Side-chain preferences of a minibinder against cobalt-precorrin-5A hydrolase

A leucine set among prolines, near the C-terminus of cobalt-precorrin-5A hydrolase from Burkholderiaceae, marks one side of the site considered here. The site also takes in an alanine-rich helical stretch and a loop carrying an aspartate. All structures and binding effects described below are computed predictions, not measurements.

Target sequence: MKRLAVGIGCRRGASVEQIDAAVRDALRPHSIDEVRAVATIDIKANEPGIVEFCARYALPLHTFSREQIAAVAIAARTTPSAAVRAHLGVDGVCEPCALLAAPDGRLVIPKHTFNGVAVALADTVAPATVAHVPPLPHQQDPQ

Starting minibinder, 87 residues: MTQEERDARRMRQIRRAARILRRLAKEEARREPSESAELILAFLEVLLKIIEKGAPVETVDRLWRILQRAFAGSPVFQRLMRKYRQE

Predicted complex (target, then binder):
């Protein structure tokens, strides 16, 4: 079942092999065929190692701005999450990117680092007790 | 209604709500300072900046959903949402 979003942070010039190794290690016990998308910061949209990784596994690459990443970091400080979210870093991109790619889901593997490649995993499927996003509290602009 | 019309309506709804909530959050932070009020205000400032830069509705809606989930248990946020509904 494809339900995991993979957030990646890396330095310029990280090889596809470094990225592949970091993702495979973070995925345990999950497999790559459970991944539905890869996410990173927008300035890495053309990072060759990330692009080649996504092409290798036929995965879409989602990119997010520094502002979107900052918003998620702000939100994470108020989440009553268990130990999984206790290690979210405001300067890191991998965890916010995974959550941005899974806005109804949650972080299931926190930041995992291998030789300068940081990886985090989020489950895109909402928890059983929350099936949908609540509606806007007020609608004043009818069509 | 076309998808483009639905997207435009959703964007207007979120932008209006975010602007009203930002004003209310500023008033709340001034009247009764709290970390919750400051975090809510900071999030709303970022969201409105993203809207102003012309982000697509999917991006804006994504952040709106994250706001709702992250602050759902906050008494400050619940109070702001009640005030918003009264406007």
């Amino acid at each position: 079942m494809k339900r995991l979003a993979v957030g990646i942070g890396c330095r310029r010039g990280a090889s596809v092999e470094q990225i592949d190794a970091a993702v495979r290690d973070a995925l345990r016990p999950h497999s790559i065929d459970e991944v539905r998308a890869v996410a990173t910061i927008d300035i890495k949209a053309n990072e060759p190692g990330i692009v080649e990784f996504c092409a290798r596994y036929a995965l879409p690459l989602h990119t997010f701005s520094r502002e979107q990443i900052a918003a998620v970091a702000i939100a994470a400080r108020t989440t009553p999450s268990a130990a999984v979210r206790a290690h979210l870093g405001v300067d890191g991109v991998c965890e916010p990117c995974a959550l941005l790619a899974a806005p109804d889901g949650r972080l299931v593997i926190p930041k995992h680092t291998f030789n300068g490649v940081a990886v985090a995993l989020a489950d895109t499927v909402a928890p059983a007790t929350v099936a949908h996003v609540p509606p806007l509290p007020h609608q004043q602009d009818p069509q | 209604m076309t998808q483009e019309e639905r997207d435009a309506r959703r964007m207007r709804q979120i932008r209006r709500a975010a602007r009203i909530l930002r004003r209310l959050a500023k008033e709340e932070a001034r009247r009764e300072p709290s970390e919750s009020a400051e975090l809510i205000l900071a999030f709303l400032e970022v969201l409105l900046k993203i809207i102003e830069k012309g982000a697509p509705v999917e991006t804006v809606d994504r952040l709106w959903r994250i706001l709702q989930r992250a602050f759902a248990g906050s008494p400050v946020f619940q109070r702001l949402m009640r005030k918003y509904r009264q406007e």

At the start, binder helix 2 lies along target Glu67 to Ala75, and helix 3 reaches target Leu100, Pro103 and Asp104. Binder Arg10 and Trp64 meet the proline-flanked leucine, target Leu136. Each candidate is made from, and compared with, the best design so far, called the working design.

The L63S and A70T mutations together are predicted to compromise affinity severely. Beforehand, binder Leu63 grazes target Gln68, Ala71 and Leu100, while binder Ala70, also on helix 3, rests on target Ala75. The candidate has no reliable pose. Loss of a hydrophobic side chain or crowding by the branched threonine could be responsible, and neither mutation is kept.

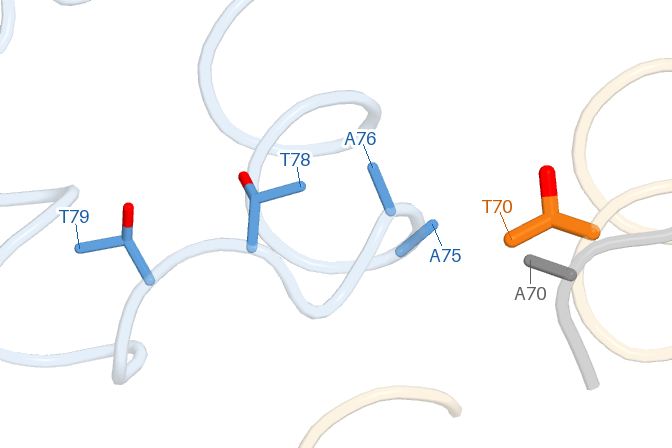
Binder A70T beside target Ala75, Ala76, Thr78 and Thr79, with the old side chain gray, the new one orange and target residues blue. In every panel, a dashed line is a polar contact in that particular model; the discussion ignores those that don't recur across predictions.

If Q13E with W64F is tested, it should come out about level with the working design. Binder position 13, on helix 1, loses a marginal contact with target Gln139, and phenylalanine on helix 3 covers target Leu136 as tryptophan does. Binder Arg62 also stops packing against target Leu100. The working design is unchanged.

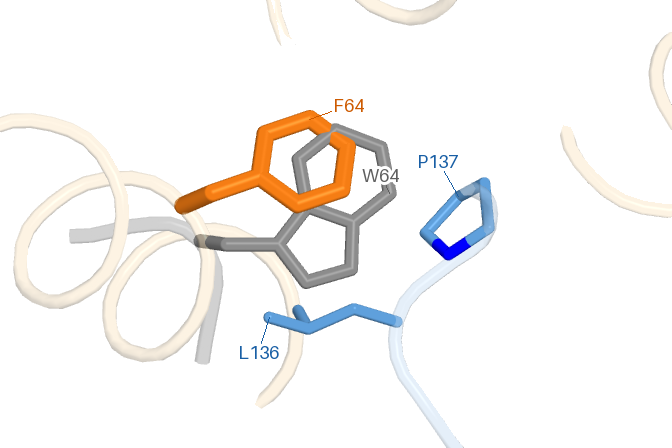
Binder W64F beside target Leu136 and Pro137.

In this model, R16T with A42I appears to leave the binder worse at binding the target. In the working design, Arg16 on helix 1 hydrogen-bonds to target Gln140, and Ala42 on helix 2 just reaches target Ile74. The candidate cannot be placed with confidence, so the contacts do not reveal the cause. Both mutations are dropped.

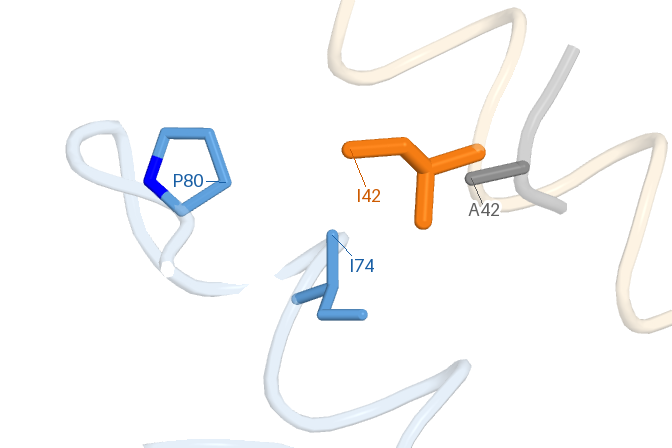
Binder A42I beside target Ile74 and Pro80.

The M81W and Y84F mutations, both on helix 4, boost predicted affinity. Binder Met81 lies against target Pro137, and binder Tyr84 skims target Pro137 and His138. After mutation the pose shifts, and both new rings settle on target Leu136. Nonpolar aromatic faces plausibly suit this leucine, although the two contributions cannot be separated. The candidate becomes the working design.

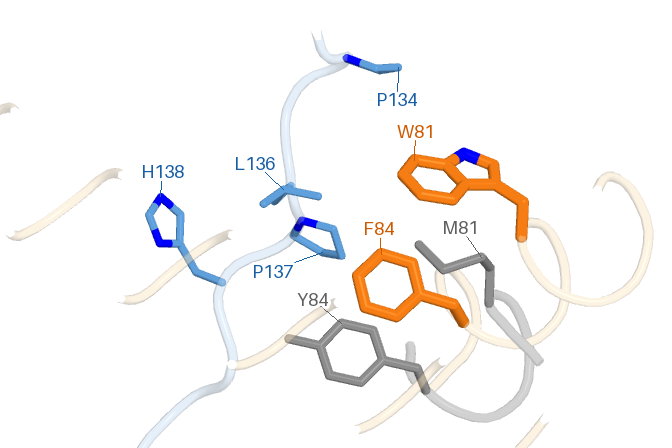
Binder M81W and Y84F with target Pro134, Leu136, Pro137 and His138.

A candidate carrying A42E and T59I should come out ahead of the working design. Binder Glu42 keeps the alanine's contact with target Ile74 and adds a salt bridge to target Arg77. On helix 3, binder Ile59 retains the threonine's contact with target Gln68 and also reaches target Phe64. Charge pairing, added hydrophobic contact or both may account for the gain, and both mutations are carried forward.

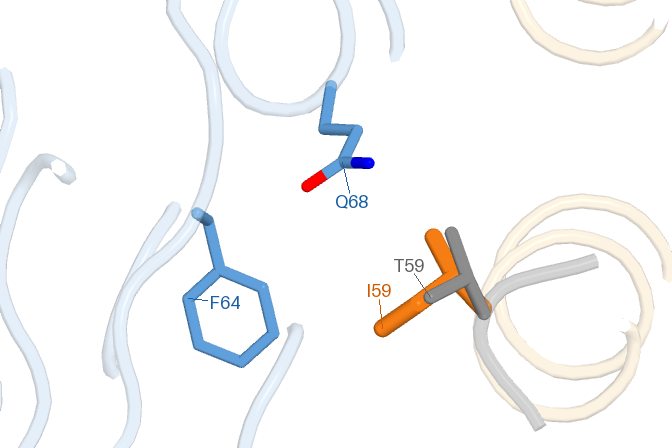
Binder T59I beside target Phe64 and Gln68.

As modelled, I50L with F84N leaves the binder far worse at binding. Binder Ile50, on helix 2, sits against target Glu67 and Gln68, which leucine only brushes. Binder Phe84 covers target Leu136 and Pro137, whereas the small, polar asparagine finds no lasting partner. The pose shifts, and binder Arg69 loses its salt bridge to target Asp104. Poorer packing at either position could explain the decline, and the pair is discarded.

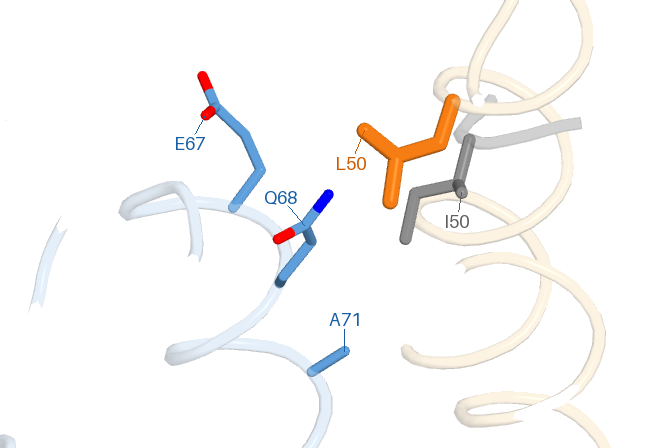
Binder I50L beside target Glu67, Gln68 and Ala71.

The W64F mutation alone is predicted to boost affinity. Either ring rests on target Leu136, but binder Arg69 now moves its packing from target Asp104 to Val133. The smaller ring may fit better with binder Trp81 and Phe84 sharing that leucine, or Q13E may have masked a benefit earlier. Phe64 joins the working design.

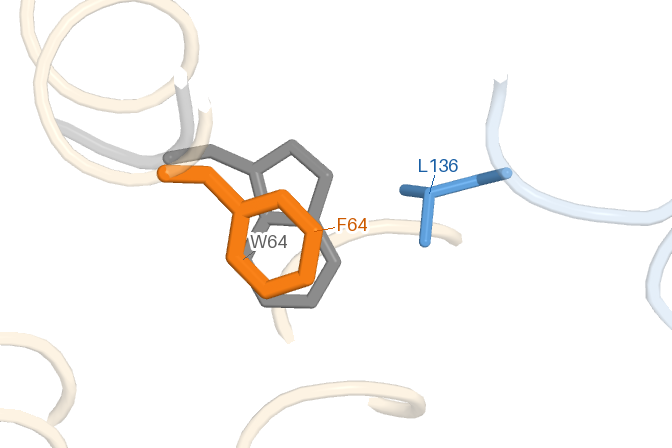
Binder W64F beside target Leu136.

If R65Y is tested, it should fall behind the working design. Binder Arg65, on helix 3, forms a salt bridge with target Asp104. Tyrosine lies against target Asp104 and Val133 but has no charge to offer, and binder Arg69 loses its own contact with that valine. The charge pair seems to be worth more than the ring's packing, so arginine stays.

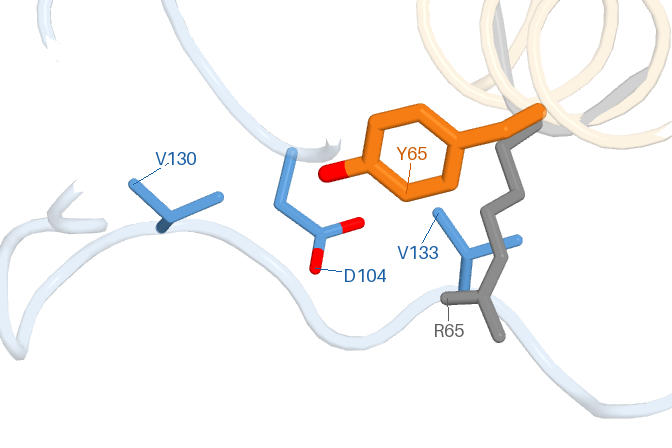
Binder R65Y with target Asp104, Val130 and Val133.

In this model, R62F with F84V appears to make binding much weaker. Binder Arg62, on helix 3, hydrogen-bonds to the backbone of target Leu100. Phenylalanine contacts target Leu99, Leu100 and Pro103 but cannot donate that bond. Binder Val84 keeps target Pro137 while losing Leu136, and binder Ile59 parts from target Phe64. Any of these losses may matter, and neither mutation is retained.

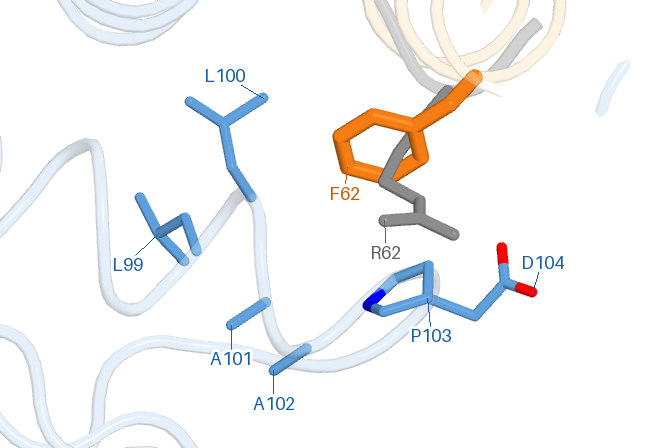
Binder R62F beside target Leu99 through Asp104.

The A55Q and F71Y mutations sharply compromise computed affinity. Binder position 55, in a loop, goes from a faint contact with target Gln68 to a hydrogen bond. On helix 3, binder Phe71 leans on target Thr78, whereas tyrosine only skirts target Ile74, Ala75 and Arg77. Binder Glu42 switches its salt bridge from target Arg77 to Arg85. The added hydroxyl may unsettle this patch, but its effect is not isolated. Both mutations are set aside.

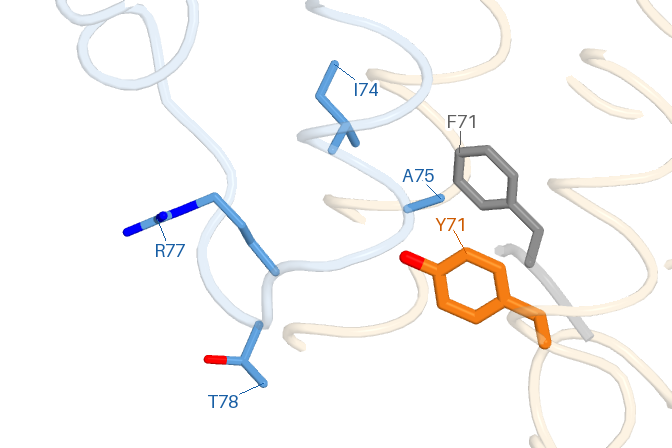
Binder F71Y with target Ile74, Ala75, Arg77 and Thr78.

Q13R with R69P is expected to come out behind the working design. Binder position 13 remains marginal, with arginine scarcely reaching target Gln139. Proline at binder position 69 removes both the salt bridge to target Asp104 and the contact with Val133, and it may also distort helix 3 because it lacks a backbone amide hydrogen. The working design stands.

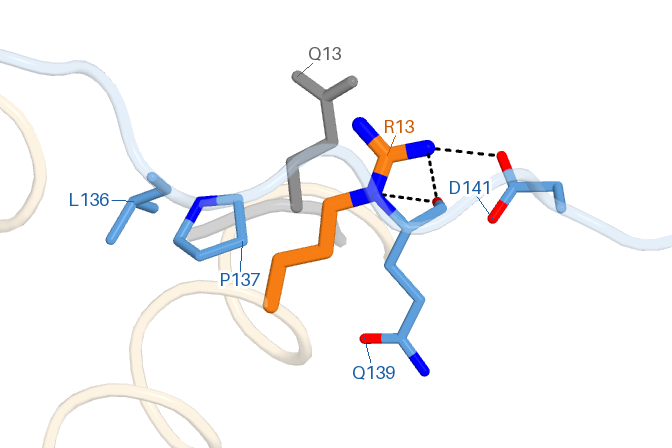
Binder Q13R with target Leu136, Pro137, Gln139 and Asp141.

As modelled, L39Y with F64L leaves the binder worse at binding. On helix 2, binder Tyr39 keeps the leucine's contacts with target Ile74 and Arg77, adds Pro80 and hydrogen-bonds to the Thr79 backbone. Binder Leu64 still meets target Leu136, though binder Arg69 loses target Val133. These contacts do not readily explain the decline, and the pair is not kept.

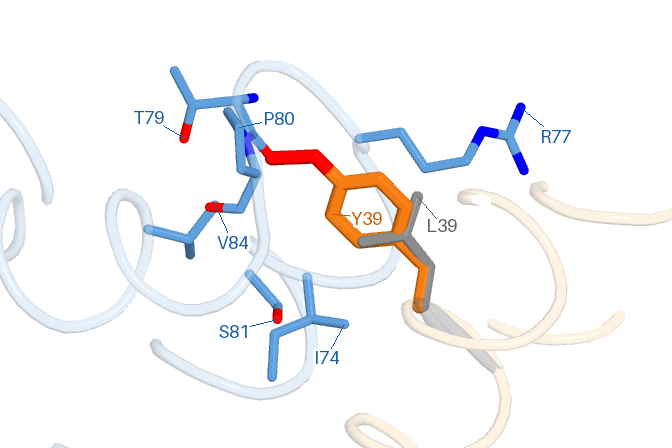
Binder L39Y, with the old binder laid onto the new pose, near target Ile74, Arg77, Thr79 and Pro80.

The I59V mutation is predicted to compromise affinity severely. Valine, one carbon smaller, still touches target Gln68 but no longer reaches target Phe64. Because this is the only mutation, the result suggests that the reach of binder Ile59 toward that ring matters greatly. Isoleucine is retained.

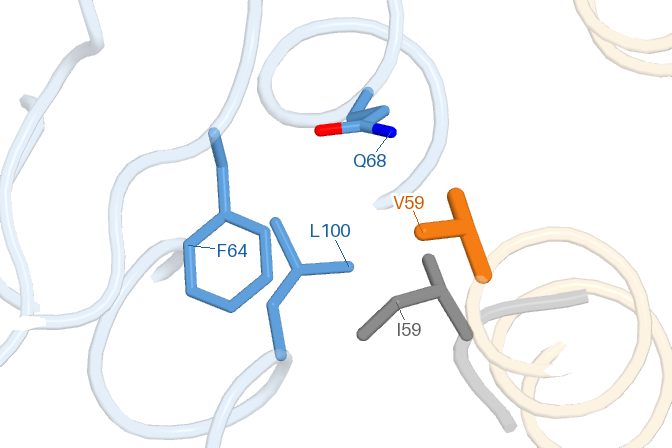
Binder I59V with target Phe64, Gln68 and Leu100.

If I50Y with L63F is tested, it should come out far behind the working design. Binder Ile50 fits against target Glu67 and Gln68, and binder Leu63 against target Leu100. With rings at both positions no dependable pose emerges, so crowding is only a possible explanation. Neither mutation goes forward.

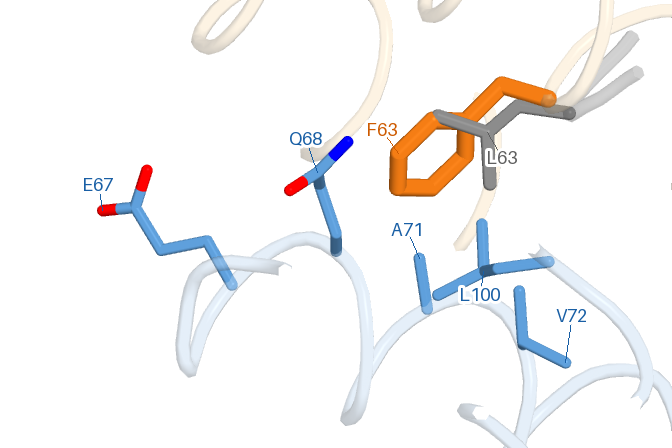
Binder L63F with target Gln68, Ala71, Val72 and Leu100.

In this model, R65Y with R69V appears to leave binding far weaker. Both binder arginines form salt bridges with target Asp104. Tyrosine merely rests on it, and valine has no stable target contact. Binder Ile14 and Phe84 also lose target Leu136. The drop exceeds that for R65Y alone, consistent with a contribution from Arg69, and both arginines stay.

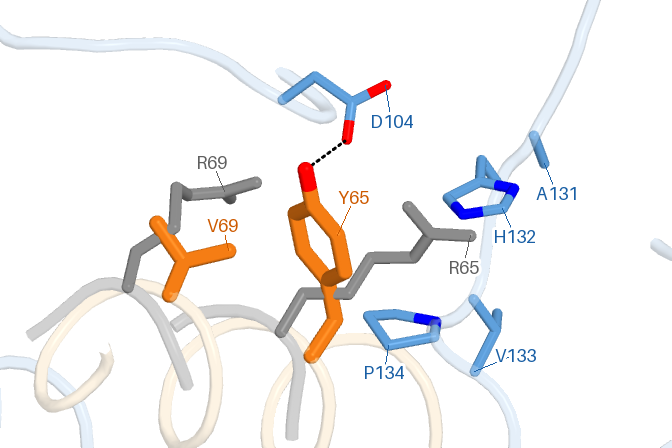
Binder R65Y and R69V with target Asp104, Val133 and Pro134.

The Q13R and I59S mutations lower predicted affinity. Binder Arg13 lies against target His138, where glutamine only grazes nearby residues. Binder Ser59 loses target Phe64 and hardly reaches target Gln68. This again points to a need for nonpolar reach at position 59, although the paired mutation leaves it unclear why the penalty is milder than with valine. The pair is dropped.

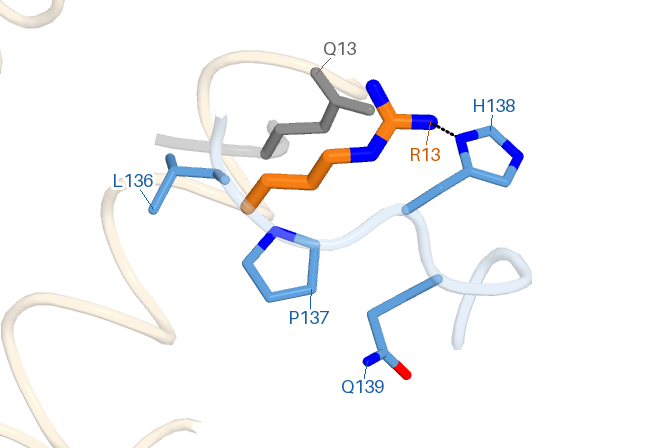
Binder Q13R beside target Leu136, Pro137, His138 and Gln139.

A candidate with E52R and F71A should come out ahead of the working design. Binder position 52, on helix 2, has no persistent target contact before or after, and binder Ala71 keeps only a trace of the phenylalanine's contact with target Thr78. Elsewhere, binder Glu35 replaces Glu42 as the salt-bridge partner of target Arg77, and binder Lys49 gains a salt bridge to target Glu67. The benefit may therefore be indirect, and it cannot be assigned to either mutation. Both are kept.

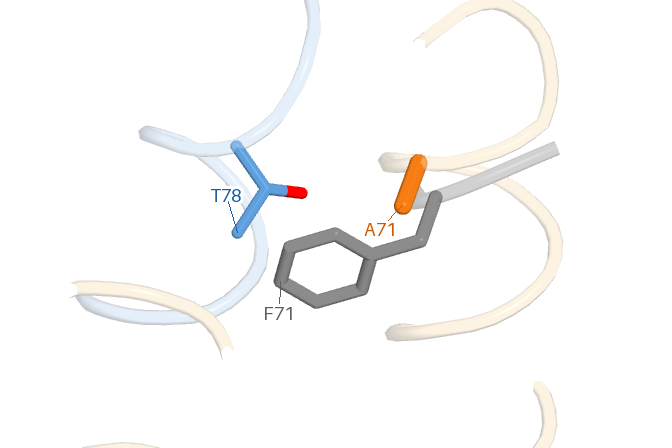
Binder F71A beside target Thr78.

This candidate is the best of the series. It differs from the start by A42E, E52R, T59I, W64F, F71A, M81W and Y84F, and it is predicted to bind far better, with a confidently modelled interface.

Final sequence: MTQEERDARRMRQIRRAARILRRLAKEEARREPSESAELILEFLEVLLKIIRKGAPVEIVDRLFRILQRAAAGSPVFQRLWRKFRQE

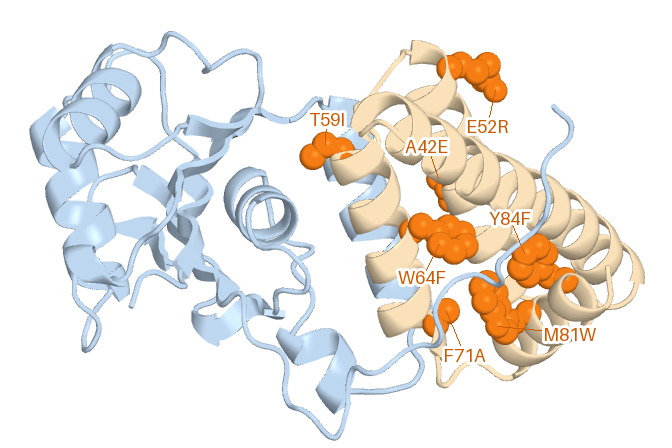
The whole final complex, with the target pale blue, the binder pale orange and side chains that differ from the start as orange spheres.

The predictions favor a binder that surrounds target Pro134, Leu136 and Pro137 with nonpolar side chains, here binder Ile14, Phe64, Trp81 and Phe84. They favor isoleucine at binder position 59, long enough to reach target Phe64. Along the target's helical stretch, the preferred design places binder Leu39, Phe43, Ile50 and Leu63, with a small Ala70 whose backbone hydrogen-bonds to target Thr79.

Around this packing, the predictions favor complementary polar groups: binder Arg65 and Arg69 near target Asp104, binder Lys49 and Lys53 at target Glu67, a helix 2 glutamate at target Arg77, and binder Arg62 bonding to the backbone of target Leu100. They disfavor shortening binder Ile59 or trading Arg65 for tyrosine. With less certainty, since these mutations come in pairs, they also disfavor small residues at binder position 84 and the replacements tried for Ile50, Arg62, Leu63 and Arg69.